Nanobody design against 50S ribosomal protein L17

The target is 50S ribosomal protein L17 from Holosporaceae: MRHKQNKSKLNMKGGHRKSLFMNLSKSLIKTISDDKKIKTTLAKAKAFKPKVERMITTMKGFDSDEKIASVRRAVSFFGDKEFVMKHISLVSDKYKDRNGGYTRIIKLPRRKSDGSKMCFVELV

The starting nanobody, numbered sequentially along its chain, is: EVQLVESGGGLVQAGGSLRLSCVASGISSFSDTRAWYRQPPGNERDWVATIIDGVGFEADSVKGRFTVSRDNAKNTLYLQMNSLEPEDTATYYCWDRKNSIWGQGTLVTVSS

The predicted pose of the binder on its target:
């Protein structure tokens, strides 16, 4: 295999994987208004679920004495002030009486193109 | 009944300034979170600025030119807009978190 050098450069993914899970987390949180689901592989869902649930816990601080700090932590995590300002109050209001378990994974049949285990992820 | 009324919009030349006001009526106290959004012609409503417990947050696209502030005694939210550009042309809306209400909007037109 003569792509070893190119393969390692194509696999420089620290920022790419972080960006992927960030984008999945934003996509999921955006469904808070319309009760839709996101579709992804089971492997991706399992990897990003704890990250998005931790961030939901952080955003809930918007209804506490730590309101400004919670906004700043969410902005730092998402790198997107507009996204945070549009969603932090909705997230806080929805989950004020719930502690953890904000997401559900619903398994789907394997994708025919490559046999990947597929799922929906939704907010609870 | 709670209402938000925006004012201060109008036609202004590029480089000019405007101050928008949003007066809340039908509530006895200023809510902890209020915001300005804008809707450019033919586009979606975009976030401009939010004030949370007296601390202002402005979108990066308007940073250094726009400042959100409040006057608790008058139950009024302000948006000071300086160095206006044609791209700032939009209908500007006030939003109140506590009551989940929007104002009717005030049009700002920036000519070159």
């Amino acid at each position: 295999m003569r792509h070893k050098q190119n393969k390692s450069k194509l696999n420089m993914k620290g920022g790419h994987r972080k960006s992927l899970f960030m984008n999945l987390s934003k996509s999921l949180i955006k469904t808070i208004s319309d009760d839709k689901k996101i579709k992804t592989t089971l492997a991706k869902a399992k990897a990003f679920k704890p990250k998005v649930e931790r961030m939901i816990t952080t955003m809930k601080g918007f209804d506490s004495d730590e309101k400004i700090a919670s906004v700043r932590r969410a902005v730092s995590f998402f790198g997107d002030k507009e996204f945070v300002m549009k969603h932090i109050s909705l997230v806080s209001d929805k989950y004020k009486d719930r502690n953890g378990g904000y997401t559900r994974i619903i398994k789907l049949p394997r994708r025919k193109s490559d046999g990947s285990k597929m799922c929906f992820v939704e907010l609870v | 009944e709670v209402q938000l009324v925006e004012s201060g919009g109008g036609l202004v030349q590029a480089g000019g300034s405007l101050r928008l006001s949003c007066v809340a009526s039908g509530i006895s106290s200023f809510s902890d979170t209020r915001a300005w959004y804008r809707q450019p012609p033919g586009n979606e409503r975009d976030w401009v600025a939010t004030i949370i417990d007296g601390v202002g947050f402005e979108a990066d696209s308007v940073k250094g030119r726009f400042t959100v502030s409040r006057d608790n005694a008058k139950n009024t939210l302000y948006l000071q807009m300086n160095s206006l550009e044609p791209e700032d042309t939009a209908t500007y809306y006030c939003w109140d978190r506590k009551n989940s209400i929007w104002g009717q909007g005030t049009l700002v037109t920036v000519s070159s």

All structures and effects on binding described here are computed, not measured in a laboratory.

Trial 1. The D53→Y variant shows better predicted binding than the starting design. In the binder's CDR2, D53 only grazes target K67, whereas the tyrosine lies against both K67 and I68. An aromatic ring offers a broad face to the hydrocarbon stem of a lysine and to a branched aliphatic neighbour, which plausibly accounts for the gain. Elsewhere, binder W95 meets target S89 and binder D60 forms a backbone hydrogen bond with target E82. These changes come with the loss of some packing by binder I52 and F57, and of the salt bridge from binder D32 to target K67. The variant becomes the running best.

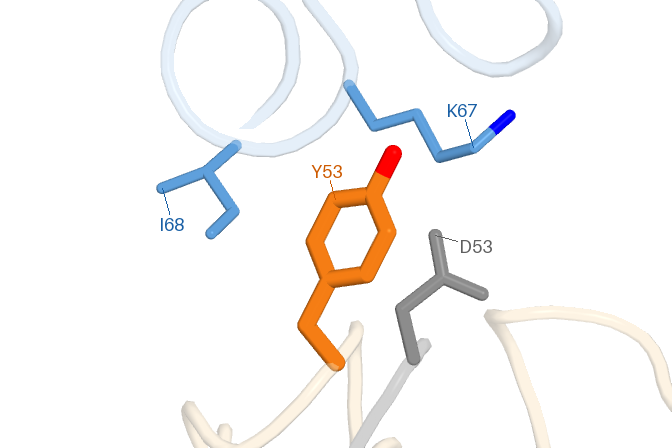
The D53→Y site with target K67 and I68, showing the old side chain in gray, the new one in orange and target residues in blue. These views use one predicted model apiece and draw its polar contacts as dashes; the discussion ignores those that don't recur across predictions.

Trial 2. Now, when it comes to I52→L, V55→Y and A59→K, predicted binding gets far worse. In the running best, these CDR2 residues all touch the target: I52 rests on K67 and I68, V55 on I68, and A59 on E82. The variant has no reliable modelled placement, so its new contacts are unknown. Altered branching at position 52 or extra bulk at 55 and 59 could spoil the fit, but their effects cannot be separated. None is kept.

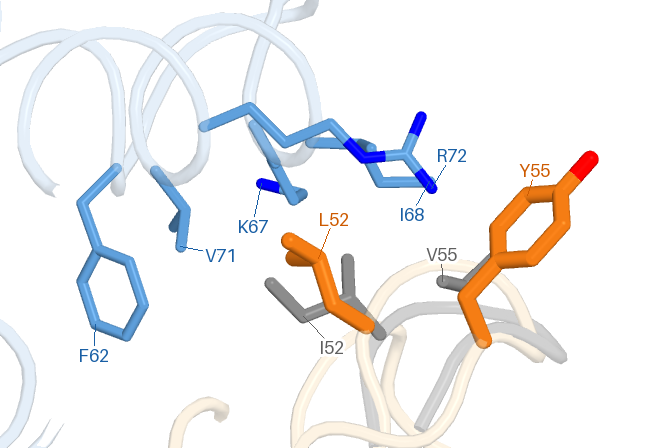
I52→L and V55→Y, superposed on the earlier design's pose, with target F62, K67, I68, V71 and R72.

Trial 3. For the variant carrying G56→P and S100→K, binding to the target is predicted to improve. Binder S100, in CDR3, has no lasting contact with the target, while the longer, positive lysine forms a salt bridge with target D93, although it also comes near the like charge of target K96. Position 56 in CDR2 makes no consistent contact as either glycine or proline, but proline could help by restricting the loop's flexibility. Either mutation may be responsible, and both enter the running best.

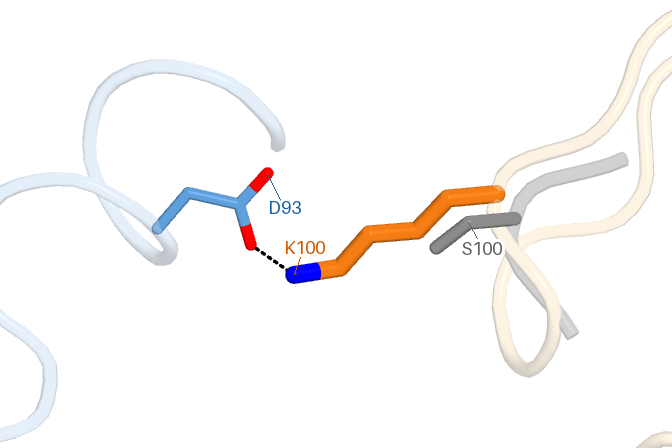
The S100→K site with target D93.

Trial 4. The variant with I52→Y and R97→L shows far poorer predicted binding. In the running best, CDR3 residue R97 packs against target F62 and S89 and forms salt bridges with D63 and D93. Leucine cannot pair with these acids, and tyrosine at binder position 52 demands more room beside target K67 and I68. Both are plausible liabilities, but no dependable pose emerges to distinguish them. The running best stands.

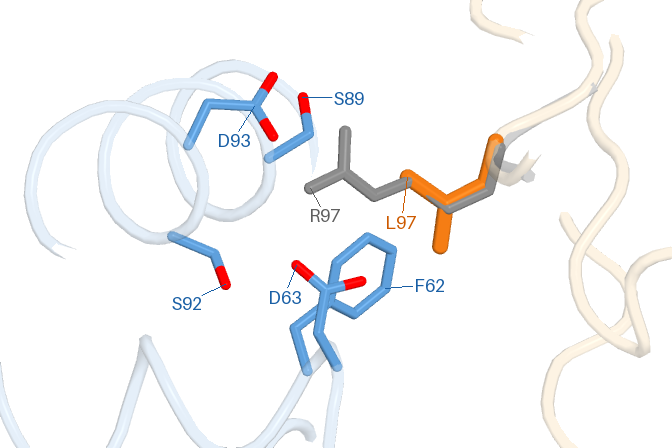
R97→L, superposed on the earlier design's pose, with target F62, D63, S89, S92 and D93.

Trial 5. Now, with T33→I, G54→T and N99→E, predicted binding gets better. In CDR1, T33 touches target F62; isoleucine keeps that contact and extends to K67. Exchanging a hydroxyl group for more hydrocarbon should suit a surface formed by a phenyl ring and a lysine stem. Binder positions 54 and 99 have no persistent target contact before or after. I33 therefore offers the most direct explanation, though indirect effects of the other mutations remain possible. All three are carried into the running best.

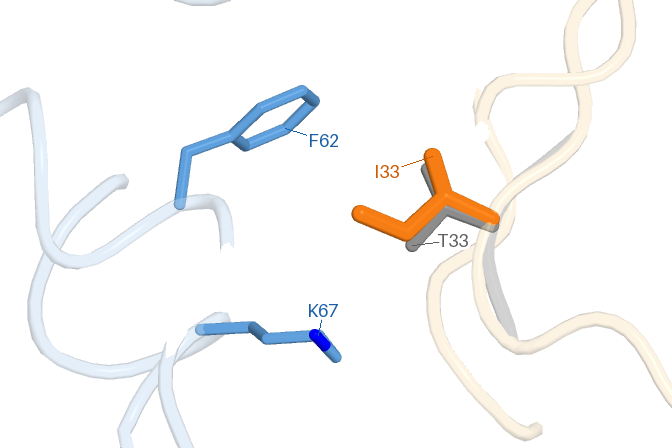
The T33→I site with target F62 and K67.

Trial 6. For the variant with I52→L, W95→P and R97→K, modelled binding deteriorates sharply. The binder shifts on the target. Its L52 still touches target K67 and I68 and adds F62, but P95 gives up the tryptophan's packing on S89. K97 lacks the arginine's packing, its salt bridges and its hydrogen bond to the backbone of target S89, bonding instead to the backbone of K86. Binder K100 also parts from target D93, and binder D32 and I33 lose their packing on K67. New framework contacts with target K86 apparently do not compensate for the disrupted CDR3 interactions, and the variant is discarded.

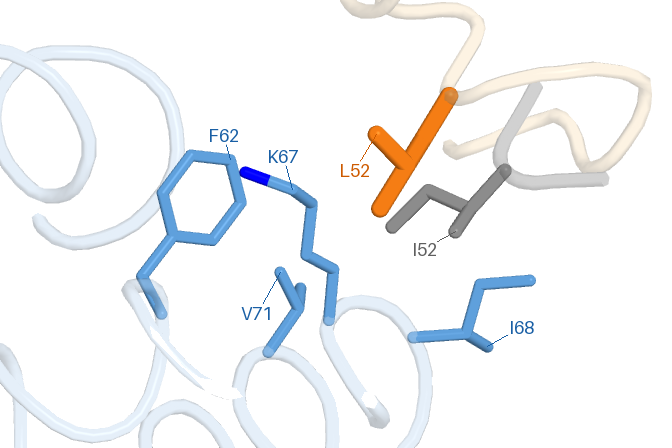
The I52→L site with target F62, K67, I68 and V71.

Trial 7. The variant combining D32→N, I52→S and Y53→R shows much poorer predicted binding. All three binder positions adjoin target K67 in the running best, where D32 again makes its salt bridge. Asparagine removes that negative charge, serine removes most of a nonpolar side chain, and arginine brings a positive charge toward the lysine. Each could work against this patch, but the variant's placement is too uncertain to show how. The mutations are dropped.

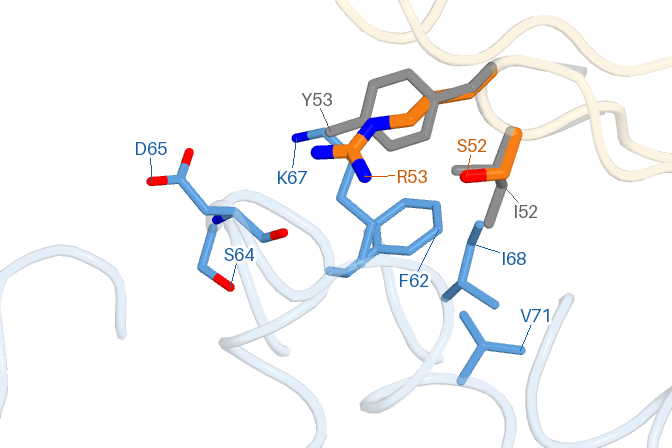
I52→S and Y53→R, superposed on the earlier design's pose, with target F62, S64, D65, K67, I68 and V71.

Trial 8. When it comes to Y53→F, predicted binding stays about where it was. Phenylalanine remains against target K67 but no longer packs on I68. Neither the hydroxyl group nor the I68 contact appears essential, which suggests that the useful feature at binder position 53 is the ring against the lysine. The running best retains tyrosine.

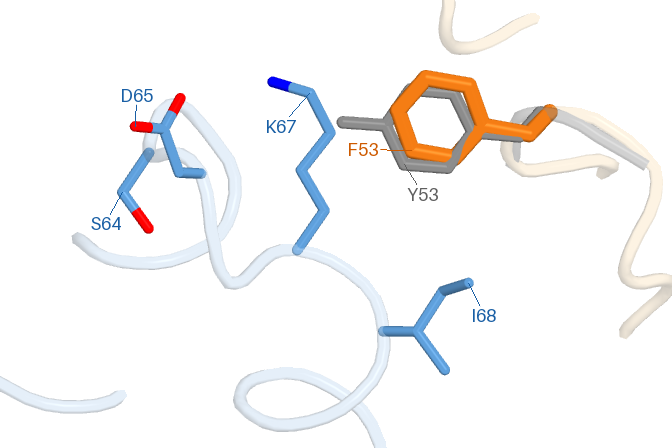
The Y53→F site with target S64, D65, K67 and I68.

Trial 9. For the K100→P variant, computed binding persists essentially unchanged. The salt bridge to target D93 disappears, and proline only brushes that residue. The bridge thus seems dispensable, perhaps because binder R97 already pairs with D93, or because proline offers some offsetting benefit to the loop. This cautions against crediting the gain in trial 3 to the bridge alone. K100 stays in the running best.

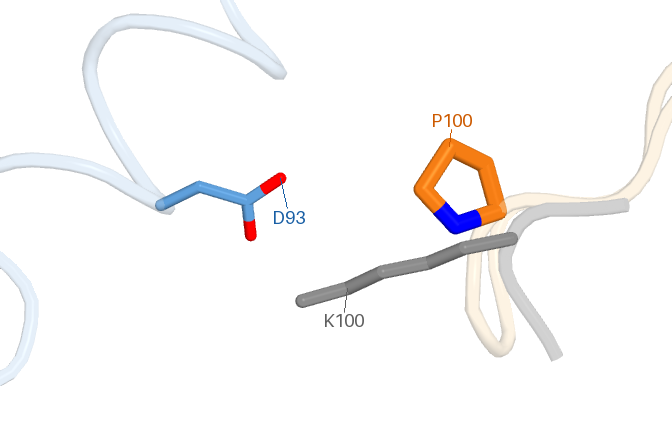
The K100→P site with target D93.

Trial 10. The variant with Y53→L, F57→K and R97→I shows far poorer predicted binding. It removes the binder's ring beside target K67 and I68, substitutes a charged residue for the phenylalanine on target V71, and takes away the positive partner of target D63 and D93. With several parts of the interface altered and no credible pose obtained, the loss cannot be assigned to one mutation. The running best is unaltered.

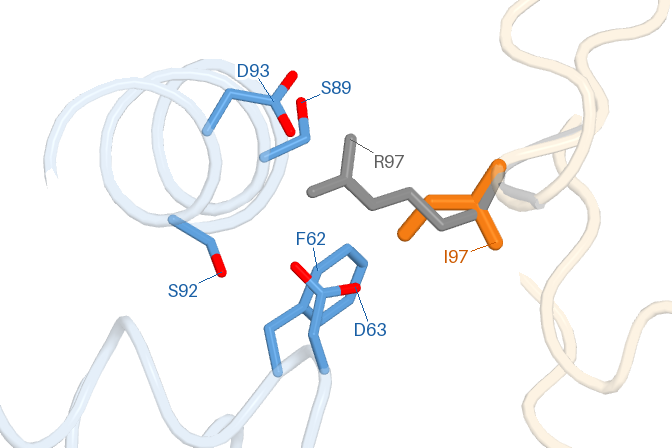
R97→I, superposed on the earlier design's pose, with target F62, D63, S89, S92 and D93.

Trial 11. Now, when it comes to R97→I alone, predicted binding gets far worse. Isoleucine still packs against target F62 and S89, but it cannot make the salt bridges to D63 and D93, and the hydrogen bond to the S89 backbone is gone. Binder D32 and W95 lose packing too, while W47 gains a contact with target K86. This single mutation indicates that nonpolar contact is insufficient at position 97 and that the arginine's polar head probably anchors CDR3. It could by itself account for the loss in trial 10. R97 is retained.

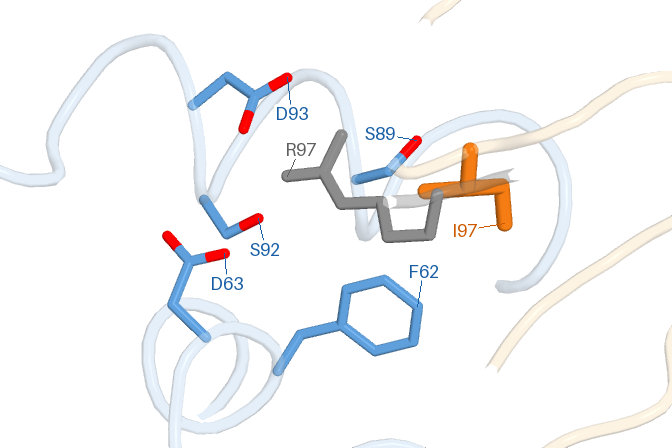
The R97→I site with target F62, D63, S89, S92 and D93.

Trial 12. For the variant with I33→F, V55→I and K100→N, binding is predicted to deteriorate greatly. Binder F33 keeps target F62 but loses K67, I55 touches I68 as valine does, and N100 gives up the D93 salt bridge. Binder T50 also leaves target M85, while F57 reaches it and I52 reaches V71. Since trial 9 tolerates loss of that bridge, added bulk at position 33 or 55 is a reasonable suspect, though the contacts do not explain so large a decline. Nothing is carried forward.

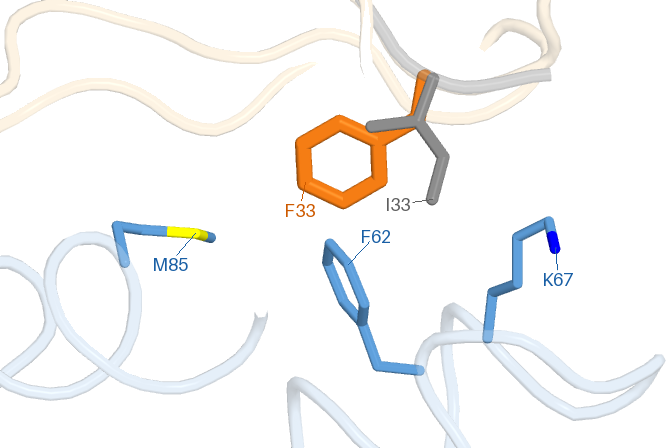
The I33→F site with target F62, K67 and M85.

Trial 13. The variant with D32→S, I33→T and V55→F shows poorer predicted binding. Binder S32 touches target K67 without a salt bridge, and T33 contacts F62 but no longer K67. F55 remains on target I68, while binder Y53 loses its contact there. A weaker hold on K67 would agree with trial 5, although the larger residue at position 55 may also contribute. The running best remains in place.

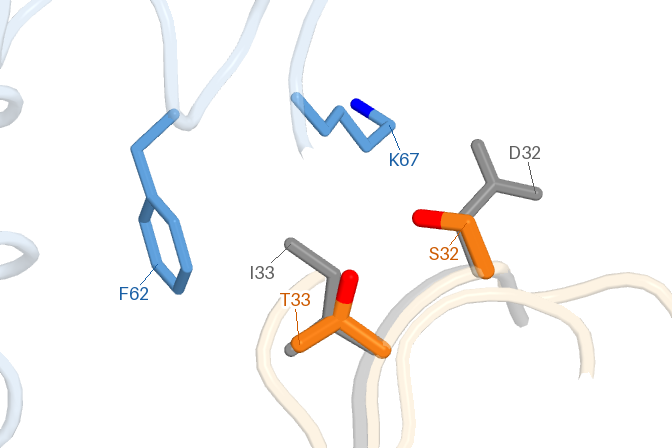
The I33→T and D32→S sites with target F62 and K67.

Trial 14. With D32→A, Y53→D and R97→H, predicted binding gets worse. Binder A32 keeps only packing on target K67, and D53 merely skims I68. H97 lies against target F62, D63 and S89 and hydrogen-bonds to D63, but makes no salt bridge, and binder W95 loses S89. The decline is smaller than with R97→I alone, possibly because histidine preserves a polar link to D63, though the accompanying mutations cloud the comparison. The variant is set aside.

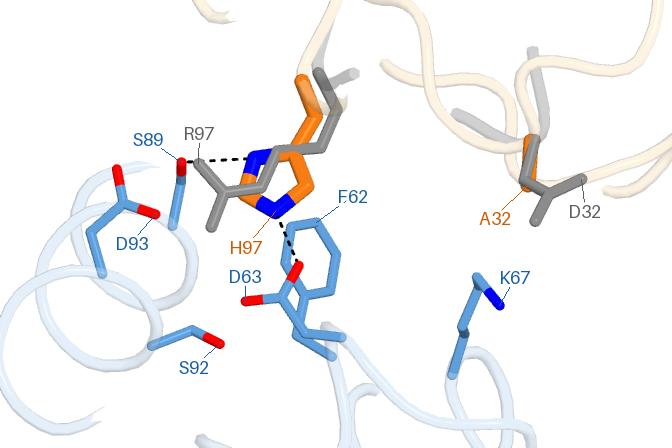
The R97→H and D32→A sites with target F62, D63, K67, S89, S92 and D93.

Trial 15. For the variant with D32→E, I52→L and R97→K, modelled binding deteriorates steeply. Binder E32 keeps the salt bridge to target K67 but not the packing. L52 leaves K67 and lies against F62, I68 and V71, while binder Y53 gains a hydrogen bond to K67. K97 preserves the packing and both salt bridges of arginine, and hydrogen-bonds to target S89, though no longer to its backbone. So much survives that the contacts explain the loss poorly; side-chain shape may matter as well as charge. These mutations are not adopted.

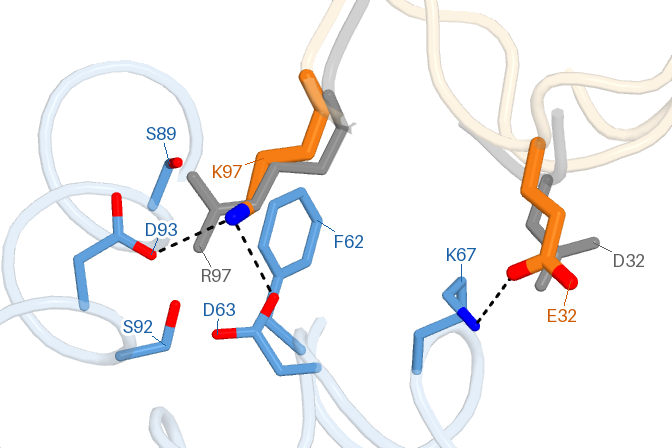
The R97→K and D32→E sites with target F62, D63, K67, S89, S92 and D93.

Trial 16. The variant with I33→E, Y53→E and F57→M shows far poorer predicted binding. Binder E33 stays on target F62 and exchanges packing on K67 for a salt bridge, while E53 hardly reaches K67 or I68. M57 keeps target V71 and adds M85. Among other changes, binder D32, T50 and W95 lose packing, and R97 comes near the like charge of target K67. The result suggests that extra acids around this lysine cannot replace nonpolar cover, although M57 may share the blame. The running best is kept.

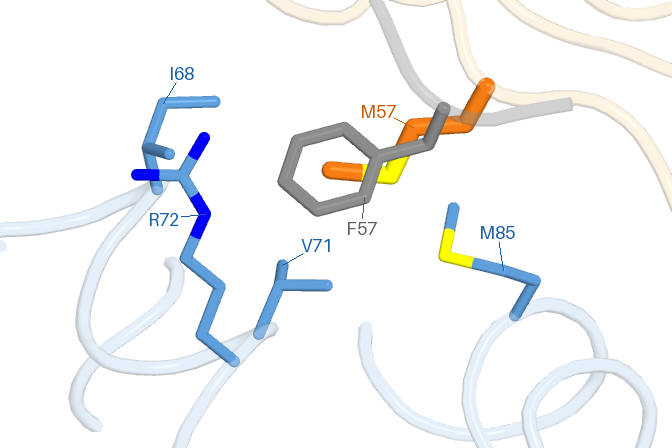
The F57→M site with target I68, V71, R72 and M85.

The best design overall comes from trial 5 and carries T33→I, D53→Y, G54→T, G56→P, N99→E and S100→K. Its interface is modelled with confidence, and its predicted binding is far better than that of the starting design.

Its sequence is: EVQLVESGGGLVQAGGSLRLSCVASGISSFSDIRAWYRQPPGNERDWVATIIYTVPFEADSVKGRFTVSRDNAKNTLYLQMNSLEPEDTATYYCWDRKEKIWGQGTLVTVSS

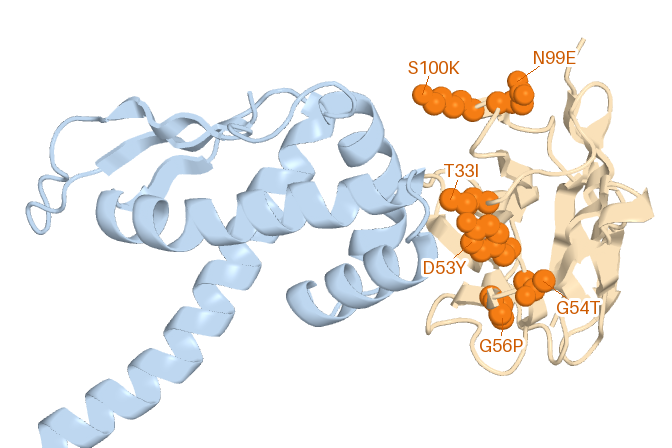
The final complex, with the target in pale blue, the binder in pale orange and the side chains that differ from the start as orange spheres.

On this largely helical site, the predictions favor arginine at binder position 97, where it packs against target F62 and S89, pairs with D63 and D93, and hydrogen-bonds to the S89 backbone. They also favor nonpolar cover over target F62, K67 and I68. An aromatic ring at binder position 53, either tyrosine or phenylalanine, has the clearest support. I33, I52 and V55 complete the cover and D32 supplies a countercharge for K67, though these positions are tested only in combinations.

The remaining contacts are less tested. Binder F57 lies on target V71, T50 on M85, W95 on S89, and W47 on K81, E82 and M85. Binder D46 and D60 pair with target K86 and K81 respectively, and binder E58 makes a backbone hydrogen bond with K81. Position 100 accepts proline as well as lysine.

The predictions argue most directly against an aliphatic replacement for binder R97. Every variant that alters I52, enlarges V55 or puts a charge in place of I33 or Y53 also fares worse, always alongside other mutations. What they favor is a close nonpolar fit around target K67, together with an arginine between target D63 and D93.